# Side-chain replacements in a nanobody designed against UPF0102 protein DSM104443_00652

Target, UPF0102 protein DSM104443_00652 from Betaproteobacteria: MPRVATGRRTARQVDGVAAEDRAAQHLADHGLVILARNFRTRFGEVDLIARDEGTLVFVEVRRRLSSARWGGALESVGPLKQRRLVAAARIYLSRLPSEPPCRFDVVALEGEECIWVRDAFVIA

Starting nanobody (VHH, 116 residues): EVQLVESGGGLVQAGGSLRLFCAASGFTISDYTTAWLRQAPGKRREWVALIEPGGSINYADSVKDRFTISRDNAKNTVSLQMNSLKPEDTAIYFCARFDPLFRELWGQGTQVTVSS

The predicted pose of the binder on its target:
């Protein structure tokens, strides 16, 4: 537990930044180039945006929630979160002069383990 | 008209230091992710360090704590400070600009040779 100035929000923000940094490092180690982080819109947000060769990759970063003994850090991304991620990604893509091939990945962090799921979901 | 030009390479003794520079012209370097990559003889090109538009930085494990990437927005340059150099760091070093449309821009590369 962090020293608690009792900003539970503050502790969560620090944990989220650490997880994001670990995910970004993991992707970079595998040859991806991180282009942007924390792309926020009023309809949703994308944690990391990266390139993998000829594909633009929108990445959701997830980690184990210690405060409620949730399942592992490998929780699936629910439909509502997927829609918000897609909405933000579409806004990012709309700002480009053309639309590159893209996919959605999830990086799940559990302790010292990092699990990268490529093409974690498909938009119908 | 858009280009990246590397400089600062050379021969240095093991344990020594060297600073590489990457000068951008025709575009604003801070609008893009810039990376340093290197290629040793007979090996695949590998990433070394990158700096994102927002300033976030990542290093390959092999150079962590020895190399420092930085960006000077006023001079439109990215640099790589290389300390505690080892013979294994011998390579051609490239800087590259990346964008979401896969329009990479590469410099010509600068040779770094570390003698034992």
């Amino acid at each position: 537990m962090p020293r608690v100035a009792t900003g539970r929000r503050t502790a969560r923000q620090v944990d989220g930044v650490a997880a994001e940094d670990r995910a970004a490092q993991h992707l970079a180690d595998h040859g991806l180039v991180i282009l942007a982080r924390n792309f926020r819109t009023r309809f949703g947000e994308v944690d990391l945006i990266a390139r993998d060769e000829g594909t633009l990759v929108f990445v959701e970063v997830r980690r184990r929630l210690s405060s409620a003994r949730w399942g592992g850090a490998l929780e699936s991304v629910g439909p509502l979160k997927q829609r918000r991620l897609v909405a933000a990604a579409r806004i990012y893509l709309s700002r480009l002069p053309s639309e590159p091939p893209c996919r959605f990945d999830v990086v799940a962090l559990e302790g010292e383990e990092c699990i990268w799921v490529r093409d974690a979901f498909v938009i119908a | 008209e858009v280009q990246l030009v590397e400089s600062g390479g050379g021969l240095v003794q093991a344990g020594g230091s060297l600073r590489l520079f990457c000068a951008a012209s025709g575009f604003t370097i801070s609008d893009y992710t810039t990376a340093w990559l290197r290629q040793a003889p007979g090996k695949r090109r590998e990433w070394v360090a990158l700096i994102e538009p927002g300033g976030s930085i990542n290093y390959a494990d092999s150079v962590k704590d020895r190399f420092t990437i930085s960006r000077d927005n006023a001079k439109n340059t990215v640099s790589l400070q290389m300390n505690s150099l080892k013979p294994e760091d011998t390579a051609i070093y490239f800087c590259a600009r990346f964008d979401p449309l896969f329009r990479e821009l590469w410099g010509q590369g600068t040779q770094v040779t570390v003698s034992s």

The site centered on target strand residues Val33, Ile34, Leu35 and Arg37. The binder's CDR2 reached the target helix bearing Gln25 and Ala28, while CDR3 met target Arg51 and a nonpolar patch of target Leu56, Tyr92 and Leu96.

All structures and binding effects described here were computed rather than measured. Numbering is sequential along each chain, not by an antibody scheme, and residues belong to the binder unless assigned to the target.

## Candidate 1: tyrosine in place of Ser56 and Phe98, aspartate in place of Leu101

In the starting design, Ser56 grazed target Arg37, Phe98 lay against target Val33 and Arg51, and Leu101 touched target Leu96, Pro97 and Pro100. After the replacements, predicted affinity was higher.

Tyr56 rested on target Arg37, Tyr98 kept target Val33, and Asp101 hydrogen-bonded to target Ser98, although Trp47 lost its helix contacts. The larger ring at 56 and the new hydrogen bond may both have helped. All three replacements were carried forward in the current lead.

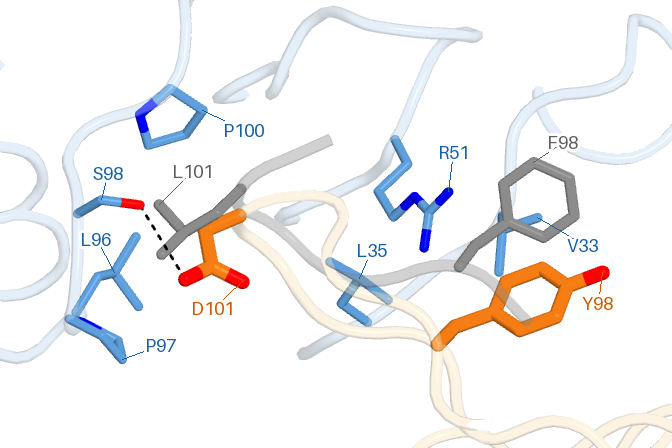
Aspartate in place of Leu101 and tyrosine in place of Phe98 near target Val33 and Ser98, with old side chains gray, new ones orange and target residues blue. Only one of the repeated predictions is pictured each time, with dashes for its possible hydrogen bonds; the text follows the consensus of the predictions, so the two can differ.

## Candidate 2: histidine in place of Asn58, glycine in place of Phe102

Asn58 brushed target Gln25 and Ala28, while Phe102 covered target Arg51, Glu53, Gly54, Thr55 and Pro100. The computed verdict was strongly destabilizing for binding.

The binder shifted, leaving His58 and Gly102 in faint contact with target Ser98 and Arg95, respectively. Asp99 lost its backbone hydrogen bond to target Arg51, and binder Pro100 left target Leu56 and Tyr92. The phenyl ring may have anchored this version of CDR3.

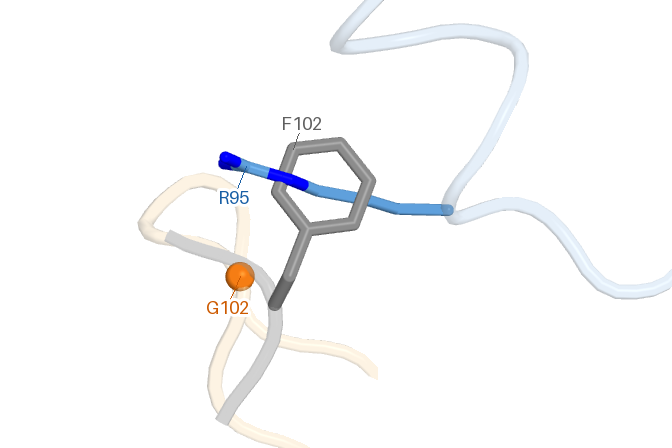
Glycine in place of Phe102 near target Arg95, with the old binder overlaid on the new pose.

## Candidate 3: serine in place of Tyr56, Asn58 and Phe102, phenylalanine in place of Tyr98

Tyr56 touched target Arg37, Asn58 skimmed the target helix, Tyr98 met target Val33, and Phe102 covered the surface around target Arg51. The altered complex was predicted to form far less readily. No reliable placement emerged, perhaps because small serines could not cover what two aromatic rings had.

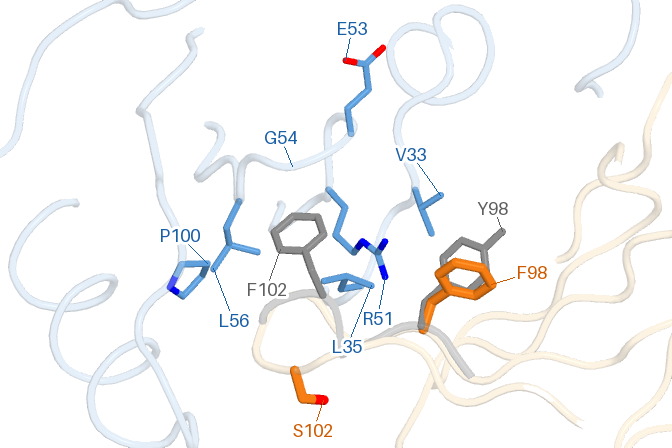
Serine in place of Phe102 and phenylalanine in place of Tyr98, overlaid on the earlier pose near target Val33 and Arg51.

## Candidate 4: proline in place of Tyr56 and Phe102, phenylalanine in place of Tyr98

Tyr56, Tyr98 and Phe102 leaned on target Arg37, Val33 and the Arg51 region, respectively. The replacements left the modelled hold much looser than the current lead's, with no dependable geometry. The prolines removed aromatic surface and backbone hydrogen-bond donors, and may have distorted both loops.

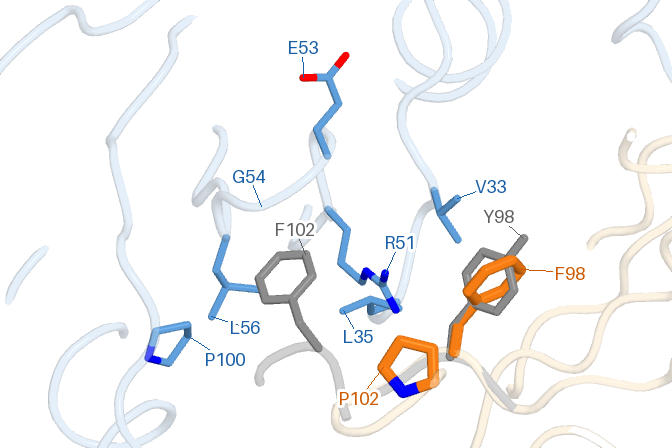
Proline in place of Phe102 and phenylalanine in place of Tyr98, overlaid on the earlier pose near target Val33 and Arg51.

## Candidate 5: lysine in place of Tyr98 and Pro100

Tyr98 contacted target Val33, and binder Pro100 nestled among target Leu35, Leu56, Tyr92 and Leu96. After both replacements, expected affinity was far lower. The binder's position was uncertain, but charged lysines probably suited these nonpolar surfaces poorly.

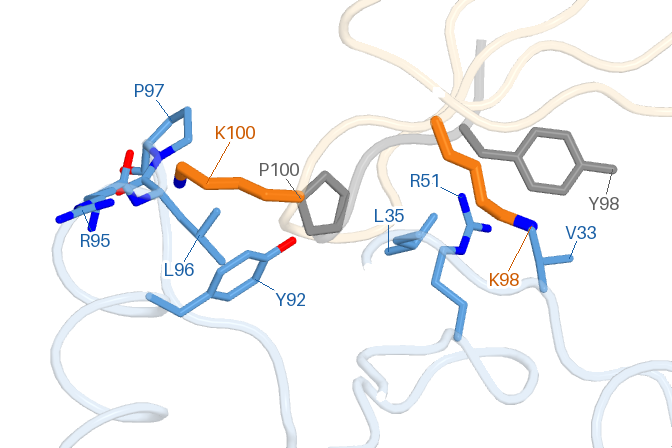
Lysine in place of Tyr98 and Pro100, overlaid on the earlier pose near target Val33, Leu35 and Tyr92.

## Candidate 6: phenylalanine in place of Leu50, histidine in place of Asn58

Leu50 had no consistent partner, and Asn58 only just reached target Gln25 and Ala28. This change was computed to be stabilizing for binding.

In a shifted pose, Phe50 lay on target Ala28, Val33 and Ile34. His58 fitted against target Ala24, Gln25 and Ala28, hydrogen-bonding to the glutamine. Arg103 gained contact with target Pro97, while Asp101 lost its bond to target Ser98. The two rings plausibly filled space along the helix and strand that the smaller residues had left open. This candidate became the current lead.

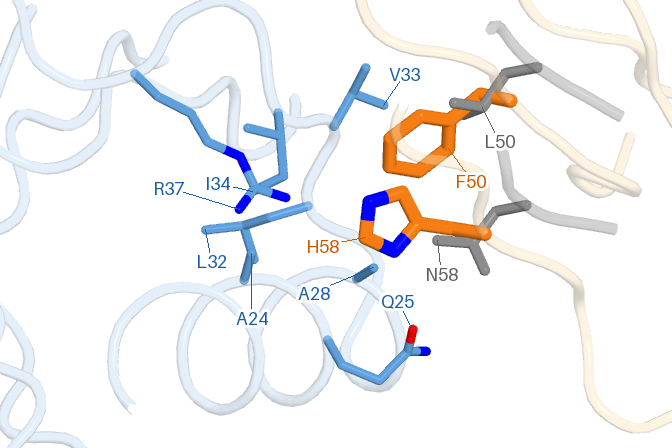
Histidine in place of Asn58 and phenylalanine in place of Leu50, beside target Gln25, Ala28 and Val33.

## Candidate 7: leucine in place of Phe50, serine in place of Tyr56, asparagine in place of His58

Phe50 spanned the target's helix and strand, Tyr56 touched target Asp21 and Arg37, and His58 bonded to target Gln25. With these reversions, the complex was expected to form much less readily.

No trustworthy arrangement was found. The sequence differed from candidate 1 only at position 56, suggesting that losing the tyrosine mattered alongside the other two rings.

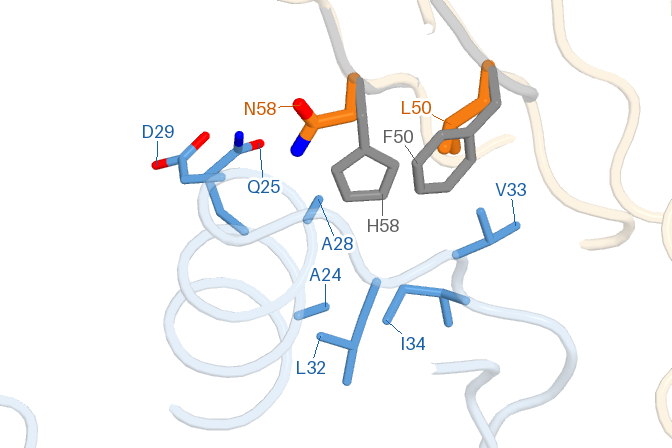
Asparagine in place of His58 and leucine in place of Phe50, overlaid on the earlier pose near target Gln25, Ala28 and Ile34.

## Candidate 8: isoleucine in place of Pro53, lysine in place of Pro100, asparagine in place of Arg103

Pro53 grazed target Leu35, binder Pro100 sat on target Leu56, Tyr92 and Leu96, and Arg103 met target Pro97. The replacements left the predicted hold far looser, and the new contacts could not be assigned. As in candidate 5, placing lysine against the nonpolar patch was a plausible cost.

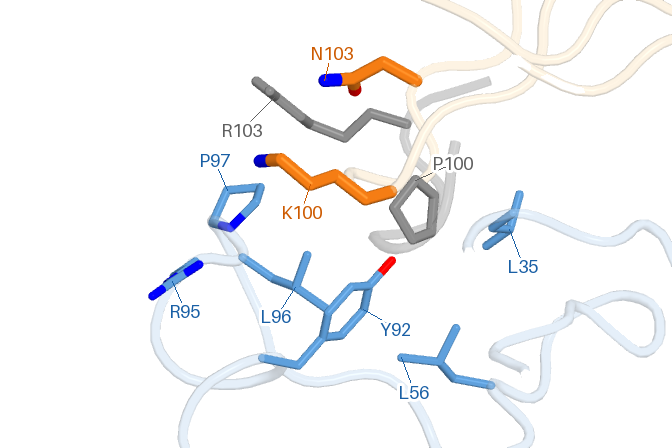
Lysine in place of Pro100 and asparagine in place of Arg103, with target Leu56, Tyr92 and Pro97.

## Candidate 9: leucine in place of Ile57, histidine in place of Tyr98, glutamine in place of Pro100, serine in place of Arg103

Ile57 brushed target Gln25, Tyr98 touched target Val33 and Arg51, binder Pro100 occupied the nonpolar patch, and Arg103 met target Pro97. After these replacements, computed affinity was much lower. The interface was unresolved, though more polar residues at 98 and 100 may have weakened hydrophobic packing.

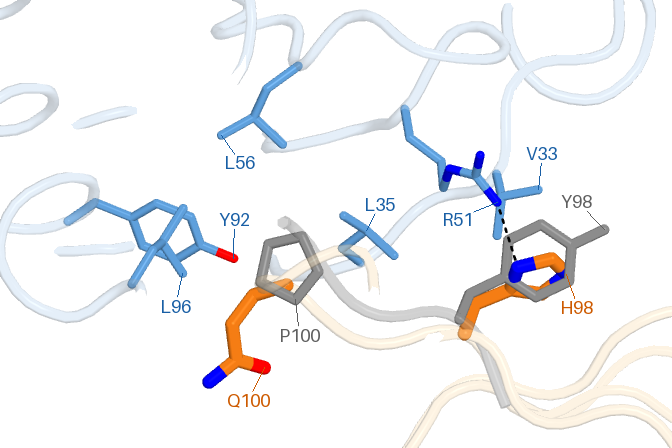
Glutamine in place of Pro100 and histidine in place of Tyr98, with target Val33, Arg51 and Tyr92.

## Candidate 10: asparagine in place of Gly54, leucine in place of Pro100

Binder Gly54 had no regular contact, whereas binder Pro100 touched target Leu56, Tyr92 and Leu96. The predicted verdict was strongly destabilizing for binding.

Asn54 grazed target Arg37, and Leu100 retained only target Tyr92. Phe102 lost target Glu53, and Arg103 lost target Pro97. Although hydrophobic, leucine apparently failed to reproduce proline's fit in this loop.

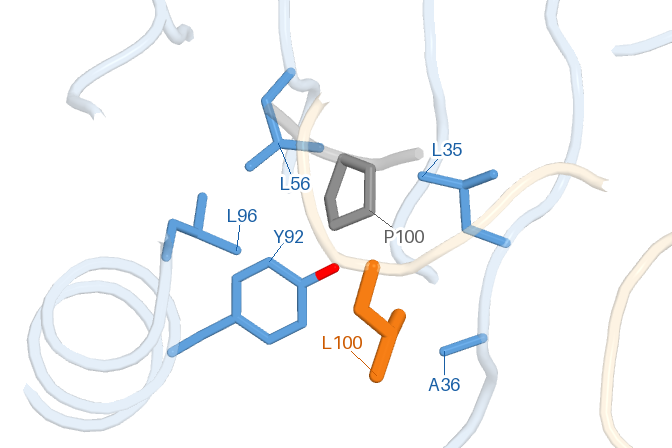
Leucine in place of Pro100, with target Leu56, Tyr92 and Leu96.

## Candidate 11: methionine in place of Tyr56 and Phe102, valine in place of Pro100

Tyr56 contacted target Asp21 and Arg37, binder Pro100 the nonpolar patch, and Phe102 the surface around target Arg51 and Leu56. The resulting complex was modelled as forming far less readily, without a credible pose. Nonpolar character alone seemed insufficient to replace the shapes of three rings.

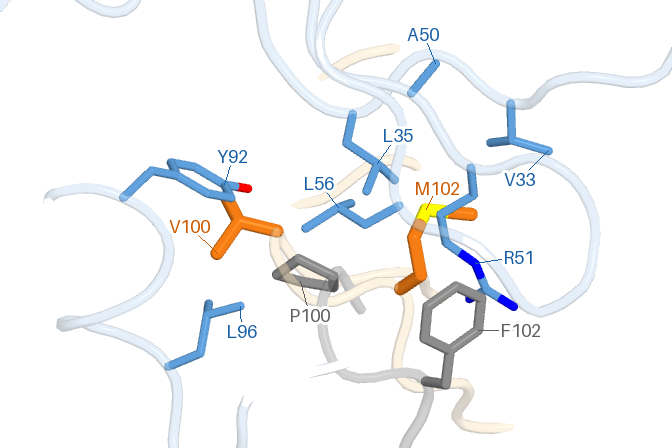
Methionine in place of Phe102 and valine in place of Pro100, overlaid on the earlier pose near target Arg51, Leu56 and Tyr92.

## Candidate 12: asparagine in place of Gly54, threonine in place of Ile57, leucine in place of Pro100, glycine in place of Phe102

Binder Gly54 lacked a steady partner, and Ile57 skimmed target Gln25. Binder Pro100 and Phe102 covered the nonpolar patch and the target Arg51 region. The replacements left the predicted hold tighter than the current lead's.

Leu100 and Gly102 made backbone hydrogen bonds to target Tyr92 and Arg51, respectively. Tyr98 gained target Leu35, and Asp101 bonded to target Ser98 again. Asn54 and Thr57 made only marginal contacts, while Tyr56 lost target Arg37 and Arg103 lost target Pro97.

Only Thr57 and Gly102 distinguished this sequence from candidate 10. Glycine's flexibility may have let the proline-free loop present its backbone to the target, though a role for Thr57 could not be excluded. All four replacements entered the current lead.

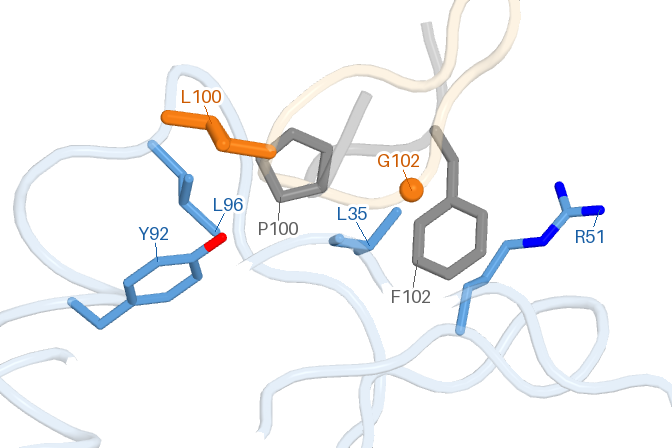
Glycine in place of Phe102 and leucine in place of Pro100 near target Arg51 and Tyr92, with the old binder overlaid on the new pose.

## Candidate 13: phenylalanine in place of Asp101 and Gly102

Asp101 touched target Leu96 and Pro100 and bonded to target Ser98, while the Gly102 backbone bonded to target Arg51. After the replacements, modelled affinity was far lower.

Phe101 met target Leu96 and Pro97, and Phe102 met target Arg51, Gly54, Leu56 and Pro100. However, the hydrogen bonds from binder positions 100 to 102 disappeared, and Asp61 approached the like-charged target Asp29. The added packing apparently did not repay these costs.

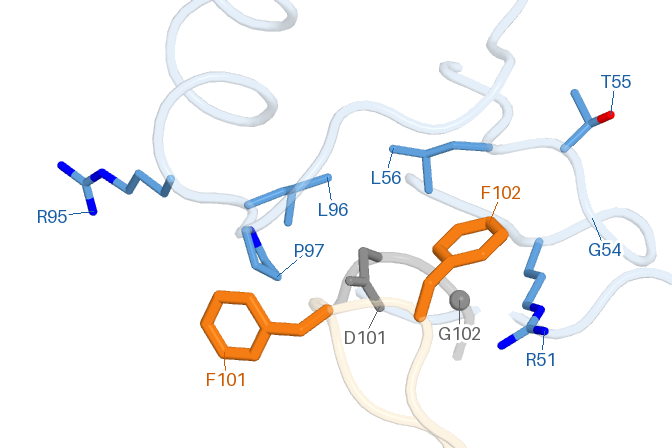
Phenylalanine in place of Asp101 and Gly102, with target Arg51, Leu56 and Leu96.

## Candidate 14: isoleucine in place of Thr33, tyrosine in place of Gly102

Thr33, in CDR1, hydrogen-bonded to the backbone of target Ile34, and Gly102 bonded to target Arg51. The change was predicted to be severely destabilizing for binding. The binder could not be placed reliably. Isoleucine lacked the hydroxyl for the first bond, and tyrosine may have hindered the loop shape behind the second.

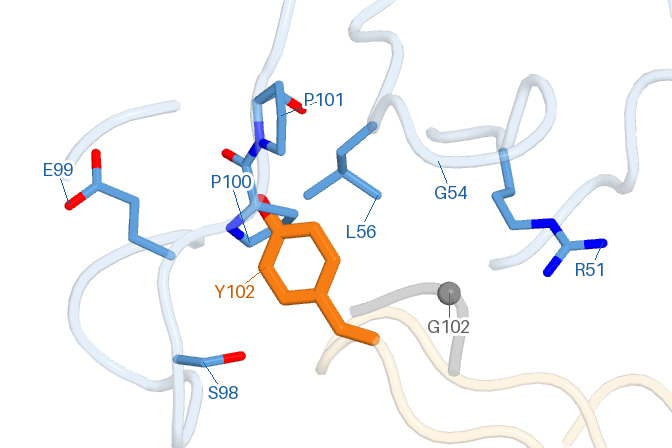
Tyrosine in place of Gly102, overlaid on the earlier pose near target Arg51 and Leu56.

## Candidate 15: leucine in place of Thr33, valine in place of Asp99

Thr33 bonded to target Ile34, while Asp99 lightly touched target Leu35. With both replaced, the complex was predicted to form much less readily, and its geometry was uncertain. Loss of the threonine hydroxyl was again a possible cause, although Asp99 might also have supported the shape of CDR3.

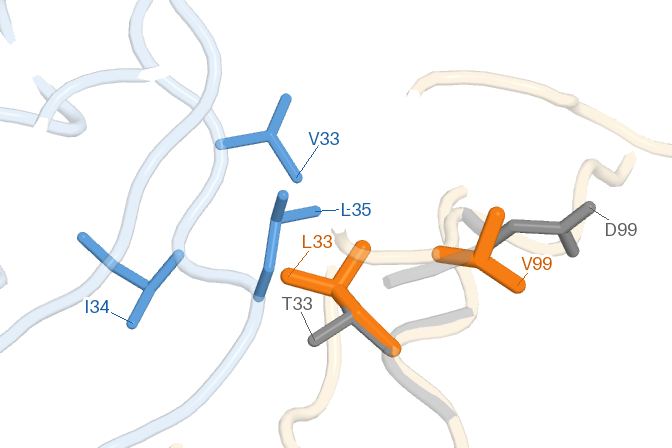
Leucine in place of Thr33 and valine in place of Asp99, overlaid on the earlier pose near target Val33, Ile34 and Leu35.

## Candidate 16: proline in place of Phe50, threonine in place of Tyr98 and Gly102

Phe50 and Tyr98 flanked target Val33, and Gly102 bonded to target Arg51. The replacements left the computed hold far looser, with no convincing placement. Removing both rings probably stripped much of the packing from the central strand.

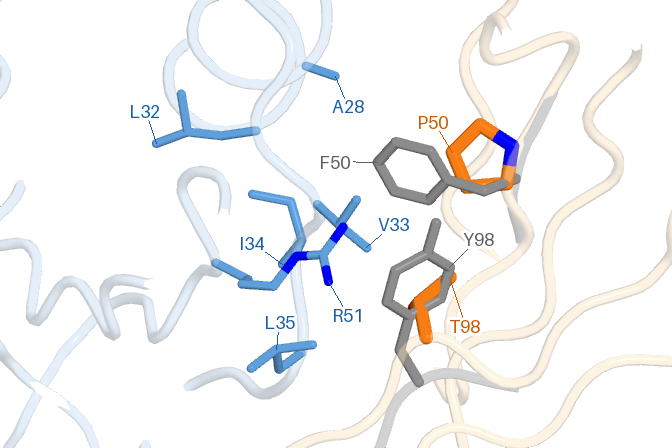
Threonine in place of Tyr98 and proline in place of Phe50, overlaid on the earlier pose near target Ala28, Val33 and Leu35.

## Candidate 17: arginine in place of Tyr56 and Leu100, tyrosine in place of Asp101

Tyr56 rested on target Asp21, while Leu100 and Asp101 bonded to target Tyr92 and Ser98. After the replacements, predicted affinity was much lower.

Arg56 formed a salt bridge with target Asp21 but lay near target Arg37. Arg100 kept the backbone bond, whereas Tyr101 touched target Tyr92, Arg95 and Leu96 without bonding to target Ser98. Asp61 again neared target Asp29. Charge repulsion and the missing hydrogen bond may have outweighed the salt bridge.

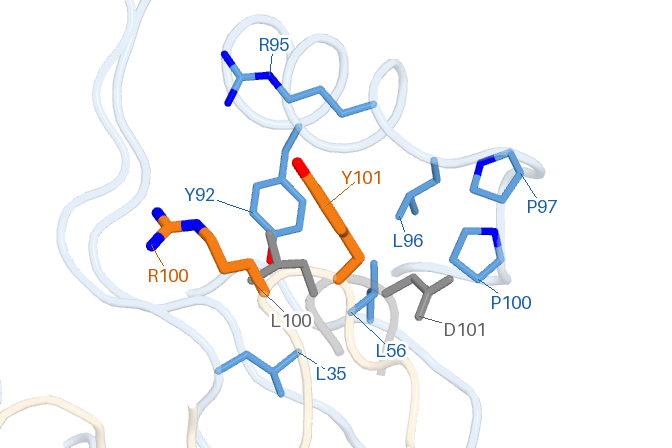
Tyrosine in place of Asp101 and arginine in place of Leu100, with target Tyr92, Arg95 and Leu96.

## Candidate 18: tryptophan in place of Tyr56, threonine in place of Asp99, aspartate in place of Gly102

Tyr56 touched target Asp21, Asp99 grazed target Leu35, and Gly102 bonded to target Arg51. The modelled verdict was strongly destabilizing for binding. No reliable contacts were available to explain it, though aspartate may have restricted the backbone where glycine had not.

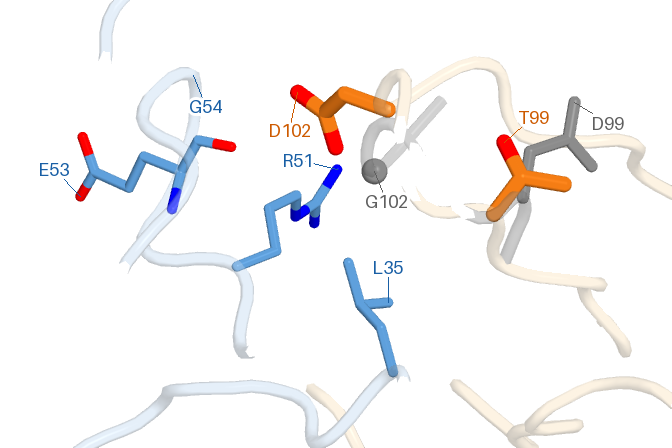
Aspartate in place of Gly102 and threonine in place of Asp99, overlaid on the earlier pose near target Leu35, Arg51 and Glu53.

## The final design and the target's preferences

Candidate 12 was the best overall, with a confidently modelled interface and far better predicted binding than the starting design.

Final sequence: EVQLVESGGGLVQAGGSLRLFCAASGFTISDYTTAWLRQAPGKRREWVAFIEPNGYTHYADSVKDRFTISRDNAKNTVSLQMNSLKPEDTAIYFCARYDLDGRELWGQGTQVTVSS

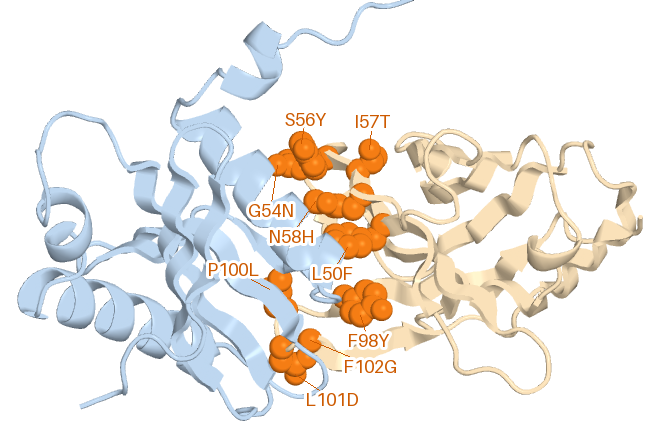
The final complex, with the target pale blue, the binder pale orange and side chains that differ from the start as orange spheres.

Along the target's strand and helix, the predictions favored rings. Phe50 and Tyr98 covered the nonpolar surface around target Val33, His58 combined helix packing with a hydrogen bond to target Gln25, and Tyr56 lay against target Asp21. Polar anchors accompanied them: the Thr33 hydroxyl met the backbone of target Ile34, while Glu52 and Glu104, neither ever varied, formed salt bridges with target Arg37 and Arg51.

In CDR3, the predictions favored Leu100, Asp101 and Gly102 together, which offered backbone hydrogen bonds to target Tyr92 and Arg51 and a small polar partner for target Ser98. This preference depended on context, since candidates carrying Leu100 beside Phe102, or Gly102 beside binder Pro100, fared poorly.

The predictions disfavored combinations that removed the central rings, made position 33 purely hydrophobic, put positive charge at 56, 98 or 100, or enlarged 101 or 102 in the final loop. Because every candidate carried several replacements, these position-level preferences remained inferences.